Scientist: Our target is Vps25 from Dictyostelium discoideum: MSNQVFQFPPYYHKEPFFTIQPILNTRKKQFQMWQDLILQYCRYYKIYELDINESIKSNSVLFNNEKINRKLSREALKSIIDDIIENGFAEWVDKEKEKEKEKDKDNNNNNRVLIMWRKPDEWASLIYKWVADCGLLNTVLTVWEIQNGDDSKKQEFHQLNTTILMKSLKVLEKQSKCQTFSQDENVGVKFFSI

The starting antibody Fv is: VH: QVQLQESGPGLVKPSETLSLTCTVSGGSISWYDWTWIRQPPGKGLEWIGYIYTSGETEYNPSLKSRATISVDTSKNQFSLKLSSVTAADTAVYYCARWETYKNPYKWSDAFDIWGQGTLVTVSS VL: AIQMTQSPSSLSASVGDRVTITCRASQGIYNYLGWYQQKPGKAPKLLIYAASSLQSGVPSRFAGRGSGTDFTLTISSLQPEDFATYYCLQWYNYPYTFGQGTKVEIK

Backbone model:
């Protein structure tokens, strides 16, 4: 039986948790607690991206505890996300680079963040093991078959975010365990024995 | 109602590895720092280090080269391994929970639950 | 590491006495200090957190004060059950460090 709702940690009900703590050592602990909460919440609901503006606008329960009437400010949330990025568990979603002569507004800069509650090298290991276990080495699979195919339905990477999947395949390519290629708007991948 | 219980050998030979397990009952191991603290007979308390359920650890620098703390969430347990022990490692070893939410209006961290302690003697 | 120095190392007092134990940090630790009571053969028990906040179930005769580097634990009217060793703990920075303890004996 799957859980119906995420069980928040006891510290989610602590009012000072929602205010950036002024003392550095306390803030480091606070930020670690926020990182763990954000990563576990996103893992539970299979969330791979957060939109900071939408999270604030919608009063997302992750950042807004109505029971105690406390929520993160936009500034606090961005600071916590910056720390998660520095620790290697998140990254800003790159905008497709058009040659714009003017700077983007704050709302368009550093707003969507990729949440890597499992890192690409860990996803890579899970995918490669599955390919090997299913006898699919030295055959060609599509990215779609890995994400959405019937054979992957029981795998944790089923319906994995495409950006994270491609990062994970790049890890395997660097290890000479696969090669990706594009054909007819599809991405194929061939996995090799090592 | 949460209880912590240390278990492991009471006698360990010099140069060998001390290995202890703390079993958490009556509550979840998730979301807390789980800590080892020791007390040589007749002496004060020494913090060894902790593990957070996600795997994050910190160790006393005096023990960092020899100590390993790990967690097994499926068994609701965490453990200590201390390698290359000497007579100086003879102590009562406590496991403890570090708690941050006791007071909802203050940042109020403390060791709120302790095991009963287990004496480990390092002797030939 | 932050050193915590307690004084006195031991004391004897009569029931009803006011007892004060001090703890000094080697650097500023704000209010990141706790007080623990340990009776012989038992694990320590939390008394005071955040320098001055009384743990639930602890008698009101216990009071913590101080911030920065200088802290005190006061027992306003010593009772027979207060025979124990008392430790301060700083948690401002790793490693967490205890004072060496103060043994309180009842005459």
């Amino acid at each position: 039986m799957s859980n119906q709702v995420f069980q928040f940690p006891p510290y989610y009900h602590k009012e000072p948790f929602f205010t950036i703590q002024p003392i550095l050592n306390t803030r480091k602990k606070q930020f670690q607690m926020w990182q763990d909460l954000i990563l576990q919440y996103c893992r539970y609901y299979k969330i791979y991206e957060l939109d900071i503006n939408e999270s604030i606008k919608s009063n997302s329960v992750l950042f807004n505890n109505e029971k105690i009437n406390r929520k993160l400010s936009r500034e606090a949330l961005k600071s916590i996300i910056d720390d998660i990025i520095e620790n290697g568990f998140a990254e800003w979603v790159d905008k497709e680079k058009e040659k714009e002569k003017e700077k983007d507004k704050d709302n368009n800069n550093n707003n969507r963040v990729l949440i890597m509650w499992r890192k690409p090298d860990e996803w890579a290991s899970l995918i490669y093991k599955w390919v090997a276990d299913c006898g699919l080495l030295n055959t060609v699979l599509t990215v779609w078959e890995i994400q959405n195919g019937d054979d992957s339905k029981k795998q944790e990477f089923h319906q994995l975010n495409t950006t994270i999947l491609m990062k994970s395949l790049k890890v395997l390519e660097k290890q000479s365990k696969c090669q990706t290629f594009s054909q007819d708007e599809n991405v194929g991948v061939k996995f090799f024995s090592i | 109602q949460v209880q912590l219980q240390e278990s492991g050998p009471g006698l360990v030979k010099p140069s060998e590895t001390l290995s202890l397990t703390c079993t958490v009952s009556g509550g979840s191991i998730s979301w807390y720092d789980w800590t080892w603290i020791r007390q040589p007979p007749g002496k004060g308390l020494e913090w060894i280090g902790y593990i957070y359920t996600s795997g994050e650890t910190e160790y006393n620098p005096s023990l960092k080269s020899r100590a390993t703390i790990s967690v097994d969430t499926s068994k609701n347990q965490f453990s200590l391994k201390l390698s290359s022990v000497t007579a100086a490692d003879t102590a009562v070893y406590y496991c403890a929970r570090w708690e941050t939410y006791k007071n909802p209006y203050k940042w109020s961290d403390a060791f709120d639950i302790w095991g009963q302690g287990t004496l480990v003697t390092v002797s030939s | 590491a932050i050193q915590m120095t307690q004084s006195p190392s031991s004391l004897s007092a009569s029931v009803g006495d006011r007892v004060t134990i001090t703890c000094r940090a080697s650097q500023g630790i704000y209010n990141y200090l706790g007080w623990y009571q340990q009776k012989p053969g038992k694990a320590p028990k939390l008394l005071i957190y955040a320098a001055s906040s009384l743990q639930s179930g602890v008698p009101s005769r216990f009071a913590g004060r101080g911030s920065g580097t200088d802290f005190t634990l006061t027992i306003s009217s010593l009772q027979p059950e207060d025979f124990a060793t008392y430790y301060c703990l700083q948690w401002y920075n790793y490693p967490y460090t205890f004072g060496q303890g103060t043994k309180v004996e009842i005459k």

With each chain numbered sequentially, how does it sit?

Colleague: Against a mostly helical surface. Heavy Trp31 lies against target Phe6, Pro9, Pro10, Tyr11, Asp36, Leu37 and Gln40, and heavy Trp107 against Pro16, Gln21, Thr26, Gln30 and Met33. Light-chain tyrosines gather around target Ile23. Every structure and effect on binding here comes from computation, not experiment.

Scientist: Heavy Trp31 has that broad contact, while heavy Trp98 only grazes target Lys29. Is heavy W31I/W98M an improvement over our starting reference?

Colleague: No, it's predicted to be a large step backward. No reliable pose emerges. Losing the broad Trp31 ring may matter, but the two mutations can't be separated.

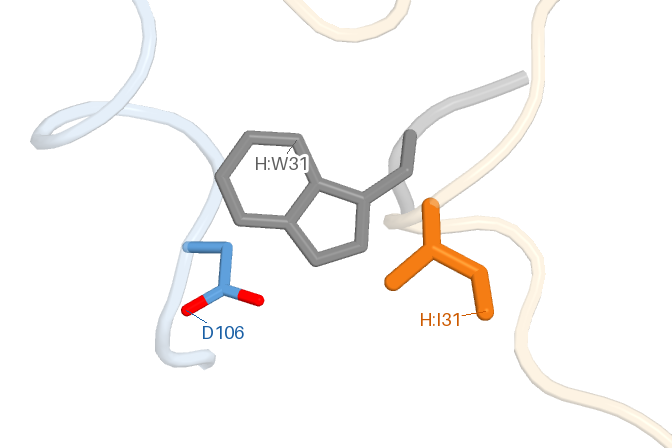
Heavy W31I near target Asp106, with the reference overlaid on the mutant's pose, the old side chain gray, the new orange and the target blue. These views use one predicted model apiece and draw its polar contacts as dashes; a bond that most other predictions lack is treated as absent in the text.

Scientist: Suppose those same tryptophans change through heavy W31Q/W98D. Would that be an upgrade?

Colleague: No, the prediction is more of a wash. The antibody sits differently, with Gln31 making no lasting contact and Asp98 forming a salt bridge to target Lys14. That arrangement may offset the lost packing.

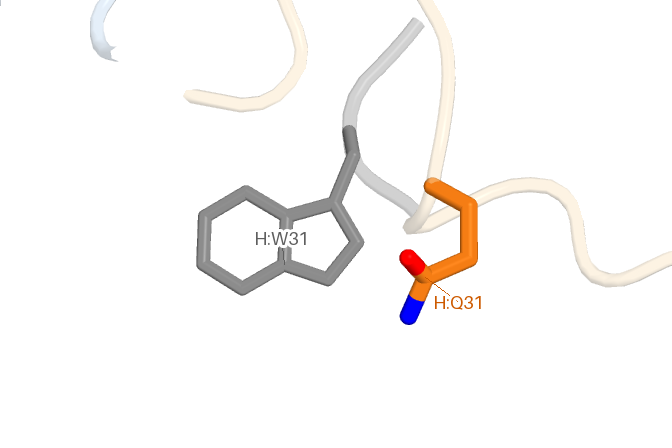
Heavy W31Q in overlay, with no target residue near enough to draw.

Scientist: Heavy Asp33 forms a salt bridge with target Lys29, which heavy Trp98 brushes. How should heavy D33Y/W98E rank?

Colleague: Far above the reference in predicted binding, so it becomes the new reference. Glu98 now makes the salt bridge, while Tyr33 hydrogen-bonds to the backbone of target Lys29 and rests against Lys29 and Met33. The pair probably suits both parts of lysine, with an acid for its charged tip and a ring for its hydrocarbon stem. Among other shifts, heavy Ser54 gains a hydrogen bond to target Gln32.

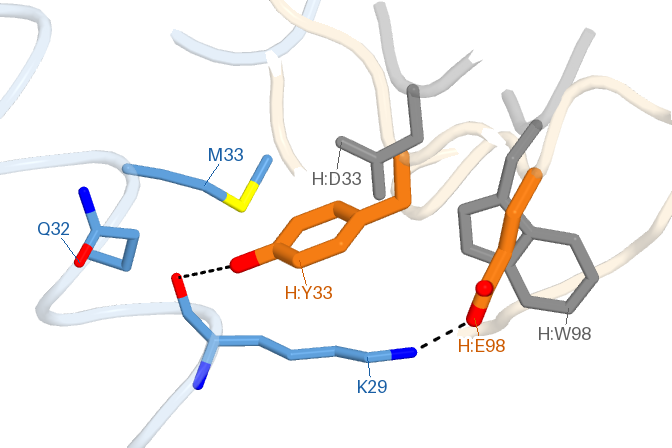
Heavy D33Y/W98E with target Lys29, Gln32 and Met33.

Scientist: Heavy Glu56 touches target Gln32, and light Tyr30 touches target Ile23. Does heavy E56S/light Y30F improve on the new reference?

Colleague: No, computed binding falls sharply. The mutations shorten one side chain, removing its charge, and strip a hydroxyl from the other, but without a dependable pose the contacts can't explain the drop.

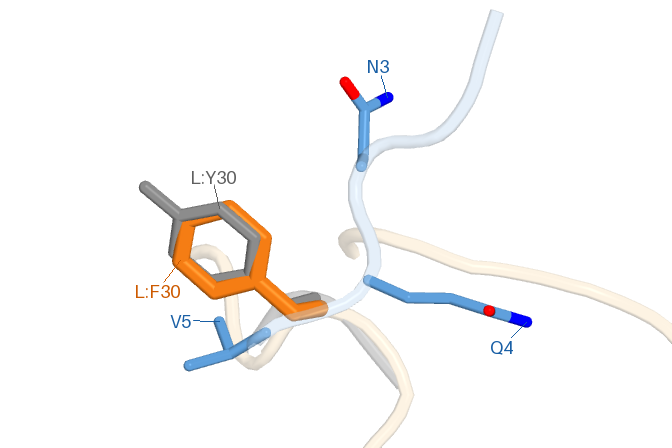
Light Y30F in overlay, with target Asn3, Gln4 and Val5.

Scientist: Heavy Ser54 hydrogen-bonds to target Gln32 and lies against Asp36, while heavy Glu98 pairs with target Lys29. Would heavy S54D/E98W be an upgrade?

Colleague: No, a severe predicted downgrade, with no trustworthy placement. It removes the salt-bridging acid and may put a negative charge beside target Asp36. Either could hurt.

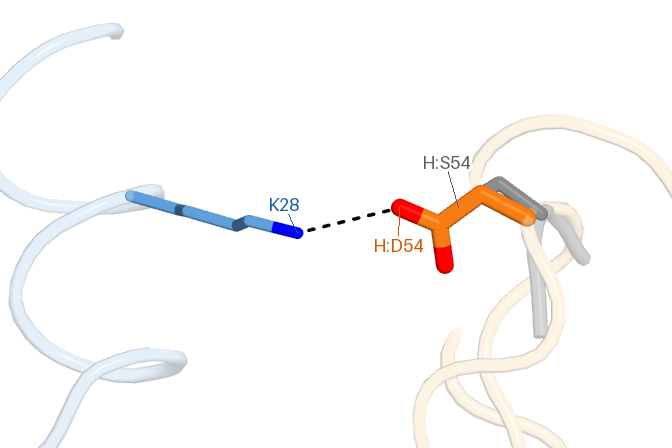
Heavy S54D in overlay, with target Lys28.

Scientist: Unlike Glu98, heavy Glu99 has no steady partner on the target. Where does heavy E98W/E99S rank?

Colleague: Far below the reference in the modelling, and its pose is uncertain. Losing the bridge to target Lys29 is again a suspect, though E99S could contribute.

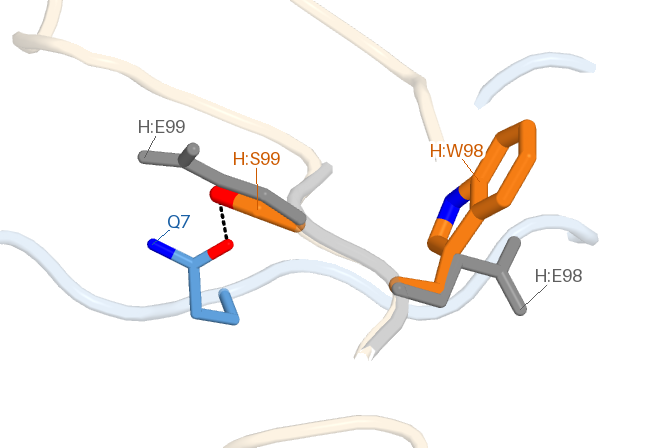
Heavy E98W/E99S in overlay, with target Gln7.

Scientist: Heavy Lys106 just reaches target Pro16, and light Tyr30 rests on target Ile23. Is heavy K106G/light Y30R an improvement?

Colleague: Yes, a predicted improvement, and both mutations carry forward. Gly106 skims target Pro16 and Gln21, while Arg30 keeps the Ile23 contact. Heavy Thr100 loses its packing against target Met33, and heavy Trp107 against Lys29. The contacts don't explain the gain. Glycine might let the loop settle more easily, but neither mutation is tested alone.

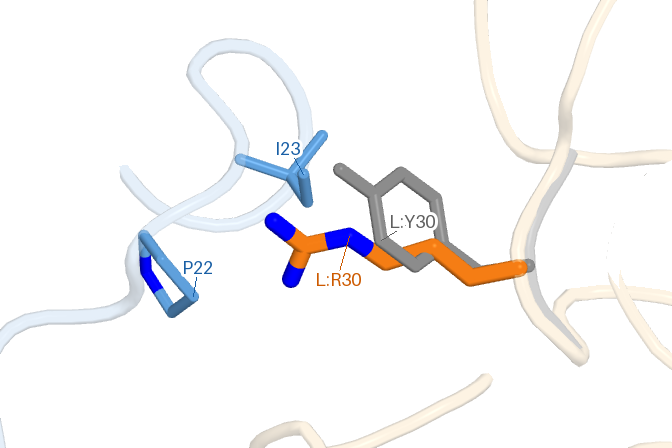
Light Y30R with target Pro22 and Ile23.

Scientist: Heavy Tyr50 leans against target Lys29. Suppose someone swaps in heavy Y50E. Is that an upgrade?

Colleague: No, it's modelled as a major downgrade. The pose changes, and Glu50 pairs with target Lys14 instead. The ring probably supports the original arrangement in a way that another acid near Lys29 cannot.

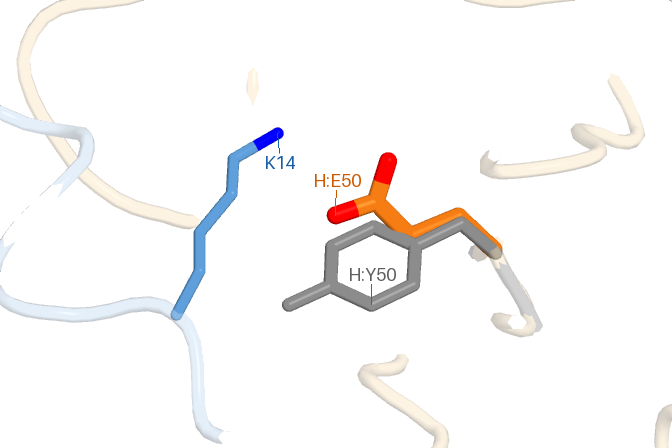
Heavy Y50E in overlay, with target Lys14.

Scientist: Light Tyr92 contacts target Ile23, and its backbone hydrogen-bonds to target Asn25. How should light Y92W rank?

Colleague: Level with the reference in predicted binding, so Tyr92 stays. Trp92 keeps both interactions, plausibly because either ring can cover Ile23 and the backbone bond needs no particular side chain. Elsewhere, changes include a new salt bridge from heavy Glu56 to target Lys28 and a lost hydrogen bond from light Asn93 to target Asn25.

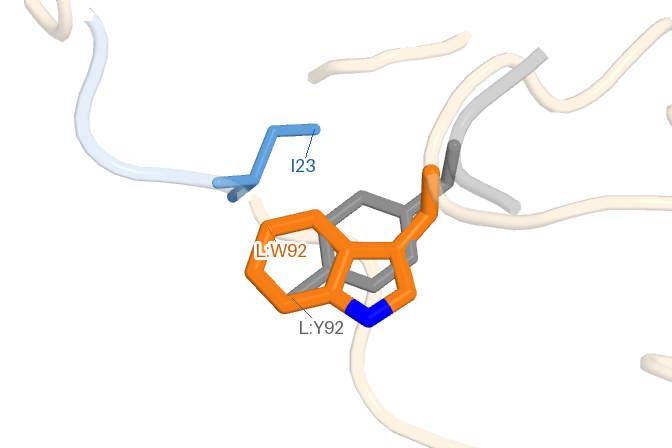
Light Y92W with target Ile23.

Scientist: Heavy Glu98 still bridges to target Lys29. Is heavy E98W alone an improvement?

Colleague: No, expected binding takes a big step backward, and no convincing pose appears. This isolates position 98: in this background, glutamate is strongly favored over tryptophan, probably because it complements the lysine's charge. That could also account for the two earlier mutants containing E98W.

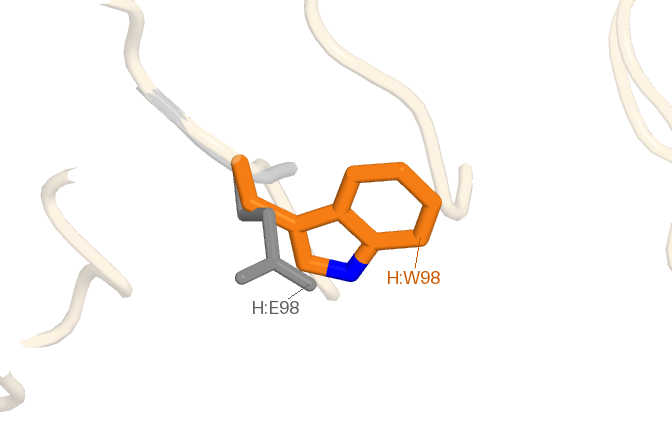
Heavy E98W in overlay, with no target residue close enough to show.

Scientist: Heavy Thr100 hydrogen-bonds through its backbone to target Lys14. Would heavy T100I be an upgrade?

Colleague: Yes, a computed upgrade, and it joins the reference. Ile100 nestles against target Lys14 and Met33. Isoleucine keeps threonine's branched shape but is larger and nonpolar, which likely suits the methionine and the lysine's stem.

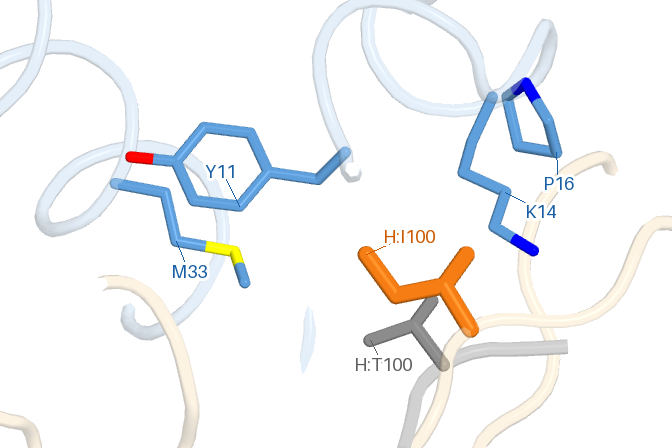
Heavy T100I with target Tyr11, Lys14, Pro16 and Met33.

Scientist: Heavy Tyr33 contacts target Lys29 and Met33 and bonds to the Lys29 backbone. Heavy Tyr105 now only brushes target Gln21 and Pro22. Where does heavy Y33H/Y105R rank?

Colleague: About level by prediction, so the reference stands. His33 keeps the packing but hydrogen-bonds to target Gln32, and Arg105 forms a salt bridge with target Glu15. Meanwhile, heavy Ser54 loses its bond to Gln32, and heavy Glu99 loses a salt bridge it makes in the current reference, to target Lys14. Gains and losses may cancel.

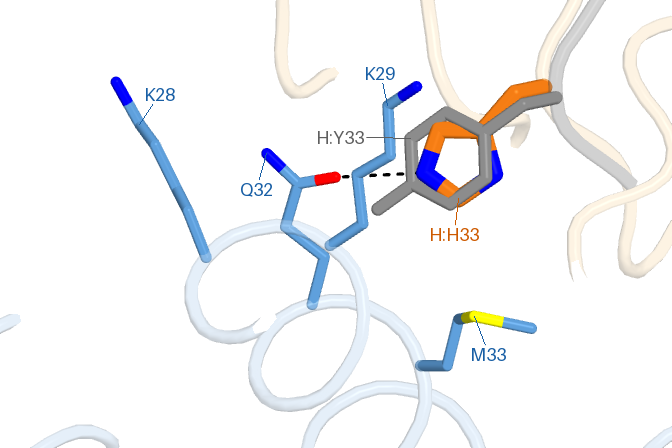
Heavy Y33H with target Lys28, Lys29, Gln32 and Met33.

Scientist: Heavy Glu56 sits against target Gln32. Is heavy E56Y an improvement?

Colleague: No, it's predicted to be on par, and isn't kept. Tyr56 also lies against Gln32, while a few contacts shift elsewhere. Apparently this contact doesn't require a negative charge.

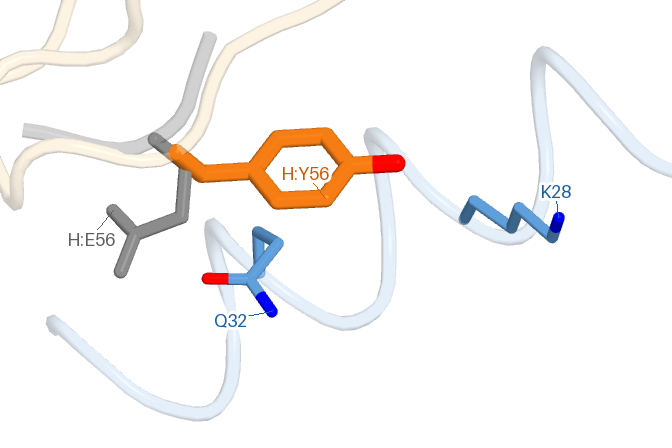
Heavy E56Y with target Lys28 and Gln32.

Scientist: Heavy Tyr52 hydrogen-bonds to target Tyr11 and Asp36 and presses against Gln32, Met33 and Asp36. Would heavy Y52H be an upgrade?

Colleague: No, a steep downgrade in modelled binding. His52 retains only the packing against Asp36, probably because it is too short to stand in for tyrosine's hydroxyl. Despite some new contacts elsewhere, heavy Trp31 and Tyr32 lose touch with target Pro10, and heavy Tyr33 loses its bond to the target backbone.

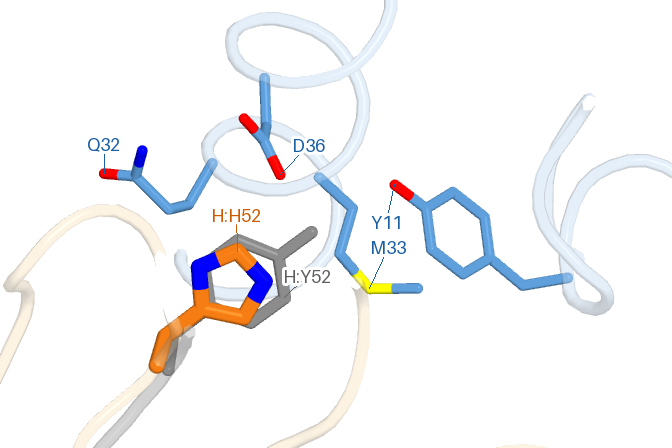
Heavy Y52H with target Tyr11, Gln32, Met33 and Asp36.

Scientist: Which design ranks best overall?

Colleague: The one carrying heavy D33Y/W98E/T100I/K106G and light Y30R. It has a confidently modelled interface and is predicted to bind far better than the start: VH: QVQLQESGPGLVKPSETLSLTCTVSGGSISWYYWTWIRQPPGKGLEWIGYIYTSGETEYNPSLKSRATISVDTSKNQFSLKLSSVTAADTAVYYCAREEIYKNPYGWSDAFDIWGQGTLVTVSS VL: AIQMTQSPSSLSASVGDRVTITCRASQGIRNYLGWYQQKPGKAPKLLIYAASSLQSGVPSRFAGRGSGTDFTLTISSLQPEDFATYYCLQWYNYPYTFGQGTKVEIK

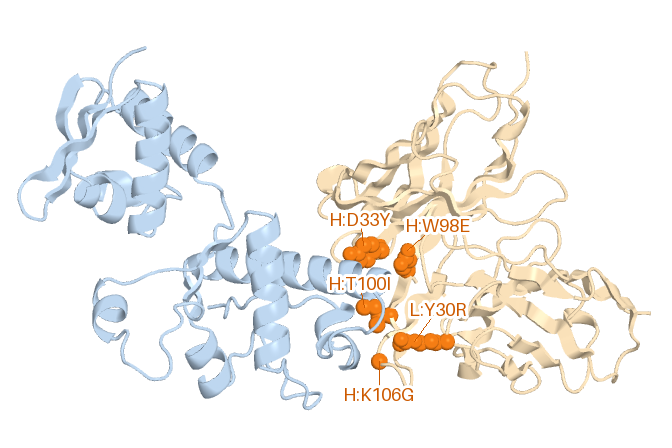
The final complex, with the target pale blue, the binder pale orange and side chains that differ from the start as orange spheres.

Scientist: So what does this target want from a binder?

Colleague: The predictions favor surrounding target Lys29 with both acids and rings: heavy Glu98 and Asp109 supply salt bridges, while heavy Tyr33 and Tyr50 supply packing. They also favor tyrosine at heavy 52, reaching target Tyr11 and Asp36, and nonpolar isoleucine at heavy 100, against target Lys14 and Met33. Heavy Trp31 and Trp107 cover broad patches, though no mutant isolates either. There is some latitude at light 92, where tryptophan serves about as well as tyrosine, and at heavy 56, where tyrosine matches glutamate.

The predictions argue against tryptophan at heavy 98, glutamate at heavy 50 and histidine at heavy 52. An added salt bridge doesn't guarantee a predicted gain, and charge seems most useful where the surrounding packing and hydrogen bonds survive.